# Reshaping an antibody interface with ferrous iron transport protein A

The target was ferrous iron transport protein A from Myxococcia: MSSLAQLSPGHTACVTNVGGAGSFRRRLLELGLVPGTEVTRTGQAALGDPLNFLIRGATVCLRRTDADRVLTMTPVAIEAK

The starting antibody Fv, numbered sequentially along each chain, was: VH: QVQLLQSGAELVRPGSSVKISCKASGYTFTDNIYHWVKQRPGQGLEWIGQILPYLDVTHYNGNFRDKATLTADKSSSTAYMHLSSLTSEDSAVYFCARSLPGRPYFDYWGQGTLVTVSA VL: DIQMTQSPASLSVSVGETVTITCRASENNYQGLIWYQQKQGKSPQLLVYAADKLADGVPSRFSGSGSGTQYSLKINSLQSEDFGSYYCQHKYGELSTFGAGTKLEIK

Predicted structure:
Amino acid sequence: MSSLAQLSPGHTACVTNVGGAGSFRRRLLELGLVPGTEVTRTGQAALGDPLNFLIRGATVCLRRTDADRVLTMTPVAIEAK
Amino acid sequence: QVQLLQSGAELVRPGSSVKISCKASGYTFTDNIYHWVKQRPGQGLEWIGQILPYLDVTHYNGNFRDKATLTADKSSSTAYMHLSSLTSEDSAVYFCARSLPGRPYFDYWGQGTLVTVSA
Amino acid sequence: DIQMTQSPASLSVSVGETVTITCRASENNYQGLIWYQQKQGKSPQLLVYAADKLADGVPSRFSGSGSGTQYSLKINSLQSEDFGSYYCQHKYGELSTFGAGTKLEIK
Repeated sequence: MSSLAQLSPGHTACVTNVGGAGSFRRRLLELGLVPGTEVTRTGQAALGDPLNFLIRGATVCLRRTDADRVLTMTPVAIEAK
Repeated sequence: QVQLLQSGAELVRPGSSVKISCKASGYTFTDNIYHWVKQRPGQGLEWIGQILPYLDVTHYNGNFRDKATLTADKSSSTAYMHLSSLTSEDSAVYFCARSLPGRPYFDYWGQGTLVTVSA
Repeated sequence: DIQMTQSPASLSVSVGETVTITCRASENNYQGLIWYQQKQGKSPQLLVYAADKLADGVPSRFSGSGSGTQYSLKINSLQSEDFGSYYCQHKYGELSTFGAGTKLEIK
């Protein structure tokens, strides 16, 4: 299991779970980061954080710490549950 | 030895429904997304929708949201598409195909299922 | 919705000629365009992914190119087994869209 923070620029992953709680988790879900959503890493800010993603046509910026809470499936492997 | 094997041809009447199966073998069923594609005679390809059995999540082309229902049975490694309220416009070959999550391309396709809607 | 413009719709050419098929998308494609070949009566087969990467077993006479909204599939030194239909595919989020197709007929 990987996170959005581990996704390289130009690569796409499918969200499996969104961590966190309360208003923080709700904000991520409202951005479209729900299970089954594909997210493409497009880049990052000049200092390497926040990270930039494309979600259903919209550009979304997430700090690495927030992106680390969004778990993903990768094409390479699906780890045991 | 990846294989997607679809159910046989269907001849049905207008107003009825049909359920087409797509059985996967040679790999772990839940590692993939399953797509359905329509091709009317002499026409191009039209994407219907997808299902990810691992999460039981579907996404549809809006033109098919009231026409097609996608399901999957993990125990039999089979994806299904149910088409309802059939008309002559639904007469086509229907393909299933697979892709890995996060990759857009369909690397393996089923052989196609011909559906003929005739009065 | 993504609109795909694939051209030409059909093309009649001789063995040994070079063919170029183009595909224009209404939105950028970060993952690169995909190309499929469909021989008459058969299922589509993957030819190119990520704009320019050949699928396993695809002859080197095929090549893809392009980025952003404009893409091409080129067939050098056309062979008789290359006739059929060709489709580009764009993926935008969870939605896939095919181009209208190009029917390649051998003269």

Every structure and binding effect described here was computed, and none was measured.

## The heavy-chain loops and light CDR3

Trial 1 made the replacement heavy T30M, and predicted affinity fell sharply. This CDR1 threonine had only grazed target M73, yet with methionine the antibody could not be placed reliably on the target. So slight a contact did not explain the loss, and the starting design remained the template.

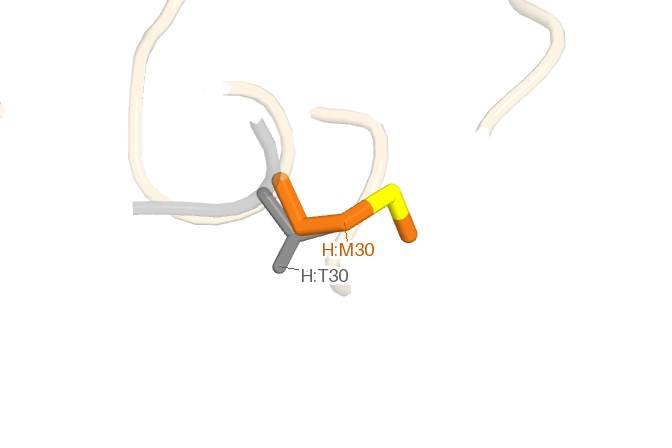
Heavy T30M, with no target residue near enough to draw; close-ups show the old side chain in gray, the new in orange and target residues in blue. Each close-up shows one of several predicted models, with close polar atoms joined by dashes; the text follows the consensus of the predictions, so the two can differ.

Heavy L55H, in trial 2, ranked far lower than the template. The CDR2 leucine had rested against target T16 and P35, while the histidine variant had no dependable binding mode. A polar ring may have been a poor substitute for leucine against proline's nonpolar surface.

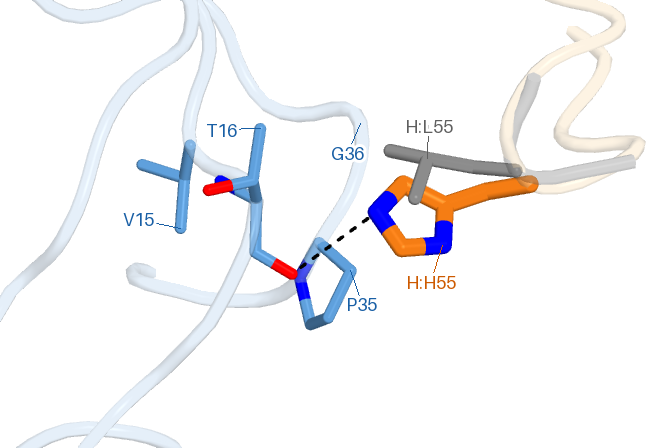
Heavy L55H beside target V15, T16, P35 and G36.

Trial 3 combined heavy D31H + heavy L52G + light E94Q and underperformed badly in silico. Heavy D31 had made no lasting contact, and heavy L52 had brushed target C14 and M73. Light E94 had lain against target T37, hydrogen-bonded to the backbone of target E38 and formed a salt bridge with target R56. Neutralizing that charge or removing the leucine side chain could have hurt, but the new complex was uncertain and the replacements were not separated.

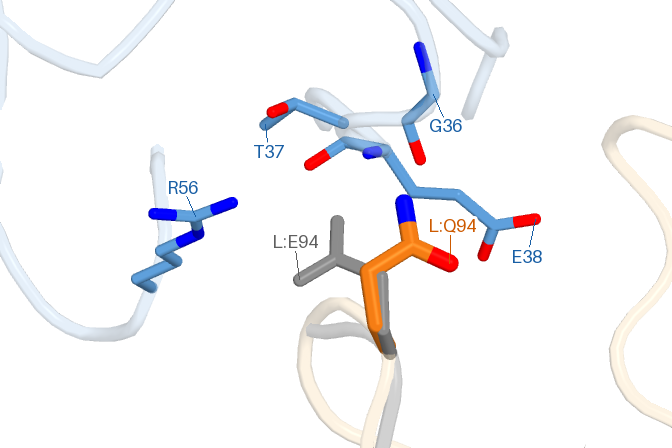
Light E94Q laid onto the template's pose, with target G36, T37, E38 and R56.

With heavy Y54H + light Y92R + light G93S in trial 4, predicted affinity was lower. Heavy Y54 had leaned on target M73, light Y92 had covered target R56 and G57, and light G93 had skimmed target E38. Both tyrosines gave way to more polar side chains, but without a trustworthy model the loss could not be assigned to any one change.

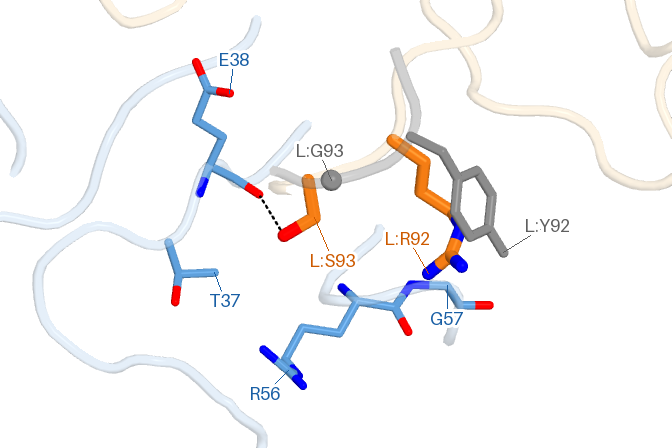
Light Y92R + light G93S near target T37, E38, R56 and G57.

Trial 5, heavy D31R + heavy Y54F + heavy G102N, ranked much lower. It reversed a charge that had no steady partner, removed the hydroxyl from the ring against target M73, and added a side chain where the heavy G102 backbone had hydrogen-bonded to target E38. Asparagine might have strained that loop, although the variant's position was too doubtful to tell.

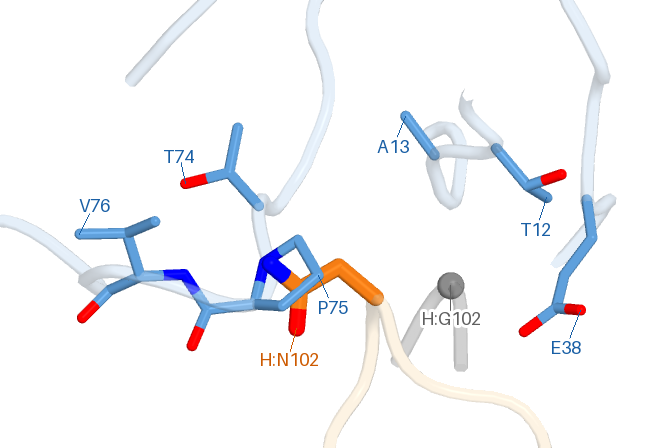
Heavy G102N laid onto the template's pose, with target T12, A13, E38, T74, P75 and V76.

For heavy L55N in trial 6, predicted affinity fell steeply. Leucine's contacts with target T16 and P35 again gave way to an unreliable model. As histidine and asparagine both fared poorly on their own, this spot probably favored leucine's nonpolar character or its shape.

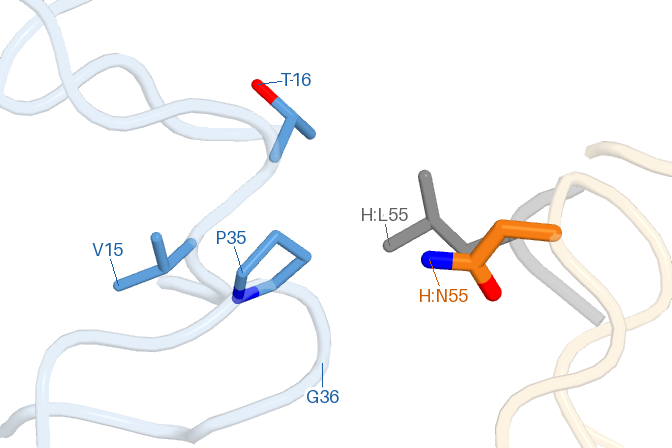
Heavy L55N laid onto the template's pose, with target V15, T16, P35 and G36.

Trial 7 introduced heavy I33F + light Y92R + light S96N, and predicted affinity rose. Where heavy I33 had hardly reached target E38, the larger phenylalanine lay against both C14 and E38. Light R92 kept tyrosine's contact with target G57 but met L54 instead of R56, while light position 96 still had no steady partner.

The antibody also shifted, bringing heavy V57 onto target G36. It lost the heavy G102 hydrogen bond to target E38, the light Y30 contact with target L54 and the light E94 salt bridge to target R56. Fuller packing may have outweighed those losses, though no single replacement could be credited. All three entered the template.

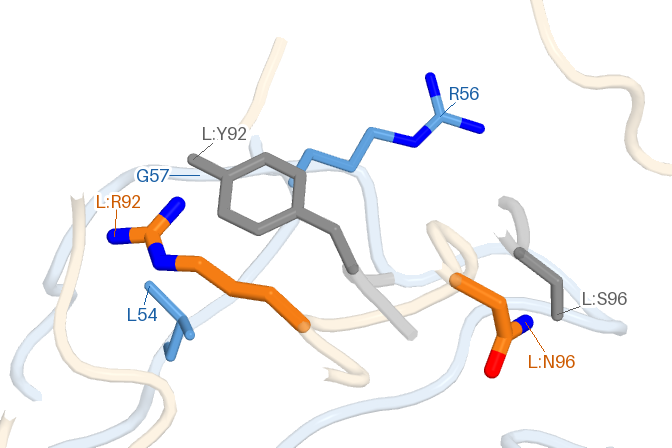
Light Y92R + light S96N with target L54, R56 and G57.

## Light CDR1 and CDR3

In trial 8, light Q31L ranked lower than the new template. Glutamine's hydrogen bond to target T12 was exchanged for a leucine contact with target T40, and the heavy G102 backbone bonded to target E38 again. In this setting, the added packing apparently did not repay the lost bond.

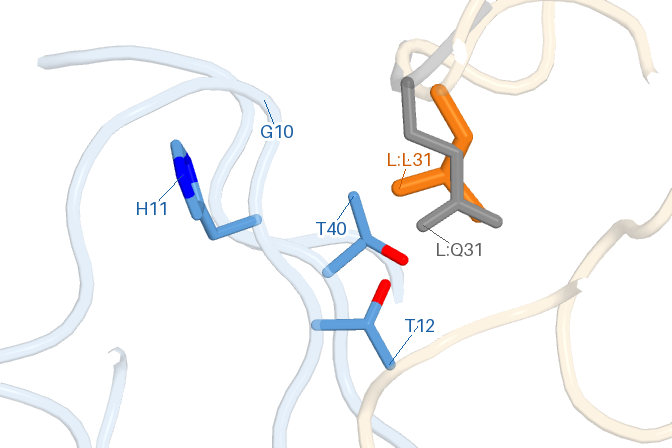
Light Q31L among target G10, H11, T12 and T40.

Light Y30Q underperformed in silico in trial 9. Tyrosine had sat against target T42, whereas glutamine hydrogen-bonded to target T40 and to the backbone of L54, a residue it also pressed against. Heavy D31 reached target M73, heavy L55 reached target T16, and heavy G102 regained its bond to target E38. However, heavy V57 left target G36 and light R92 left target L54. The new hydrogen bonds may have been worth less than the packing they displaced.

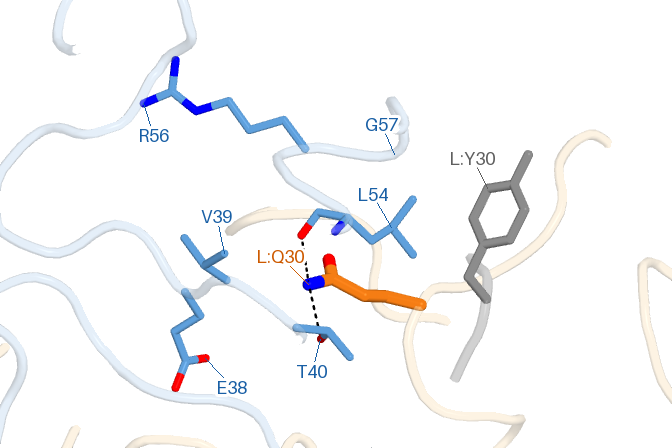
Light Y30Q with the template laid onto the new pose, near target E38, V39, T40, L54, R56 and G57.

Trial 10 tested light G93R, and predicted affinity was far lower. Glycine had been at the fringe of target E38, while arginine lay against target R56 in a shifted complex. Heavy F33 came away from target E38, and light R92 from target L54 and G57. Extra bulk and a positive charge beside another arginine plausibly disrupted the fit.

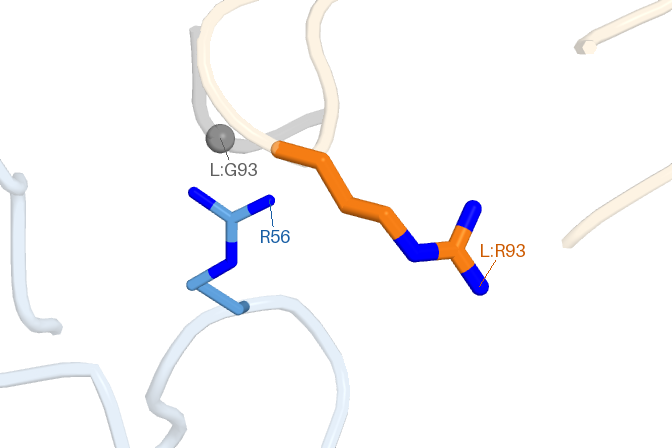
Light G93R and target R56, with the template laid onto the new pose.

Predicted affinity fell with light N29F in trial 11. Asparagine had made glancing contact with target T40 and L54, and phenylalanine only brushed L54. Neighboring light Y30 moved from target T42 to L54, light Q31 lost its bond to target T12, and heavy V57 left target G36, although heavy G102 recovered its bond to target E38. The ring seemed to unsettle its neighbors while adding little itself.

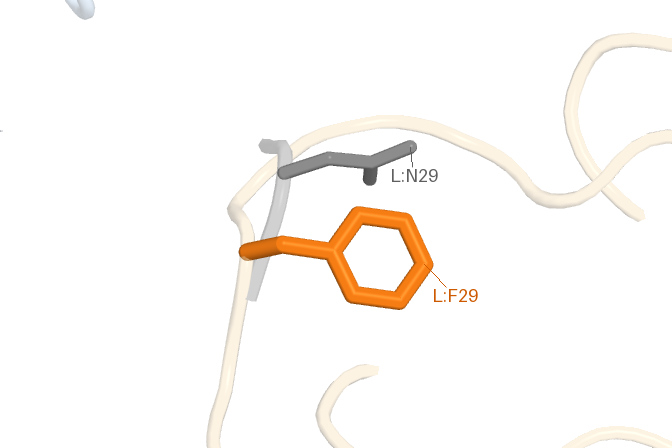
Light N29F with the template laid onto the new pose and no target residue near enough to draw.

## Heavy CDR3 and the surrounding loops

Trial 12, heavy G102S, outperformed the template in silico. Glycine had lightly touched target T12 and A13, and serine just as lightly touched T12 and P75. These contacts did not explain the gain, though serine may have steadied a flexible loop. It was carried forward.

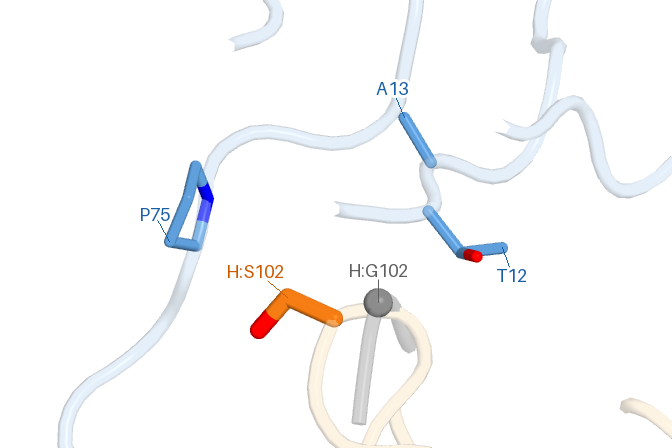
Heavy G102S beside target T12, A13 and P75.

Heavy R98S left predicted affinity about the same in trial 13. Arginine had only grazed target I78 and serine made no lasting contact, suggesting that this position contributed little. The template kept arginine.

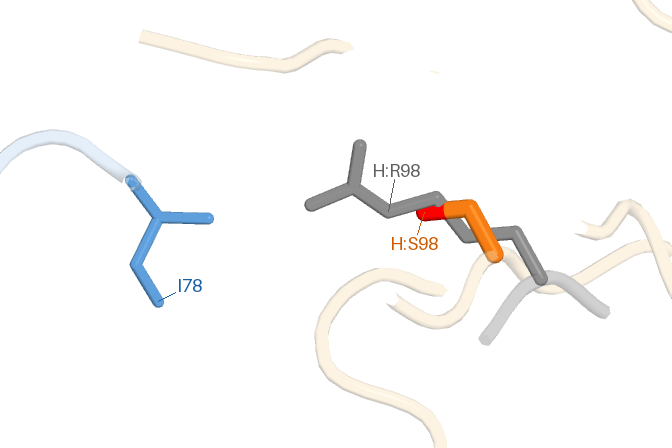
Heavy R98S with target I78.

In trial 14, heavy L55I + heavy R103V + light R92Y ranked far lower. Heavy L55 had rested on target P35, and heavy R103 had skimmed target I78. Light R92 had lain along target L54 and G57, hydrogen-bonding to the G57 backbone. Tyrosine may not have matched arginine's flexible reach, but the variant could not be positioned with confidence, and either branched replacement might also have been responsible.

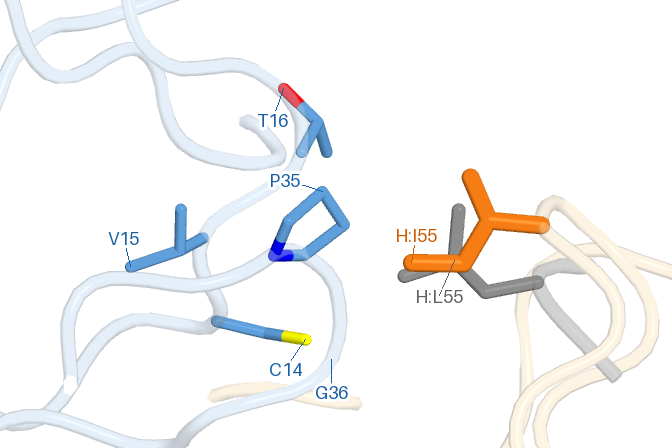
Heavy L55I near target C14, V15, T16, P35 and G36.

Trial 15 applied light Q31L to the template carrying heavy S102, and predicted affinity was higher. Glutamine again gave up its hydrogen bond to target T12, but leucine now nestled against target H11 and T12 as well as T40. That broader packing may have repaid both this bond and the one light R92 lost to the target G57 backbone. Only heavy G102S distinguished this design from that of trial 8, though the contacts did not show how it altered leucine's fit. Light L31 joined the template.

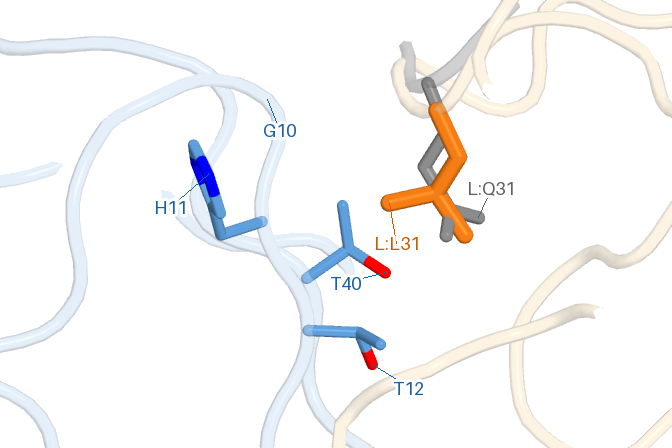
Light Q31L with target G10, H11, T12 and T40.

With heavy Y54F + heavy V57S + light E94T, trial 16 ranked lower. Phenylalanine preserved the contact with target M73. Serine only brushed target P35 and G36, where valine had fitted against G36, and threonine lost glutamate's close contact and backbone hydrogen bond with target E38. Those looser fits were the likelier causes, but neither was tested alone.

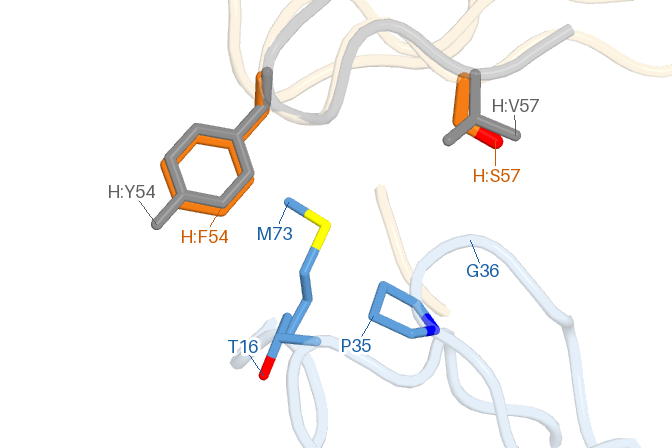
Heavy Y54F + heavy V57S with target T16, P35, G36 and M73.

## The whole interface

The best design came from trial 15 and carried heavy I33F + heavy G102S + light Q31L + light Y92R + light S96N. It ranked far higher than the start and had a confidently predicted interface.

Its sequence was: VH: QVQLLQSGAELVRPGSSVKISCKASGYTFTDNFYHWVKQRPGQGLEWIGQILPYLDVTHYNGNFRDKATLTADKSSSTAYMHLSSLTSEDSAVYFCARSLPSRPYFDYWGQGTLVTVSA VL: DIQMTQSPASLSVSVGETVTITCRASENNYLGLIWYQQKQGKSPQLLVYAADKLADGVPSRFSGSGSGTQYSLKINSLQSEDFGSYYCQHKRGELNTFGAGTKLEIK

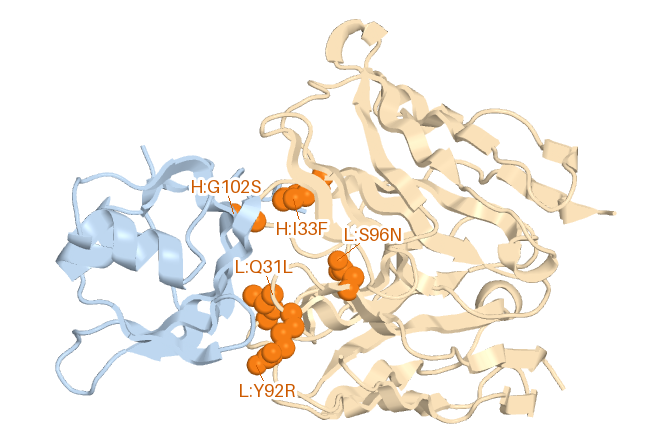
The final complex, with the target in pale blue, the binder in pale orange and side chains that differ from the start as orange spheres.

The predictions favored polar partners for target E38, surrounded by broad packing. In the best design, that glutamate formed a salt bridge with light K91 and a hydrogen bond with heavy Q50, while its backbone bonded to light E94. The aromatic heavy F33 lay against it and target C14.

Around this center, the favored side chains were largely nonpolar: heavy L52, Y54 and P101 on target M73, heavy L55 on target P35, and heavy V57 on target G36. A small serine at heavy 102 met target P75, and heavy R103 reached target I78 and the V76 backbone. The models preferred light Y30 against target T42 and the long light R92 along target L54 and G57. Light L31, over target H11, T12 and T40, helped only with heavy S102 present.

The predictions disfavored polar replacements at heavy 55, methionine at heavy 30, glutamine at light 30, and the bulky residues tried at light 29 and 93. Combinations that removed light E94 also ranked lower. Overall, they favored preserving and extending close packing, even at the cost of an individual hydrogen bond.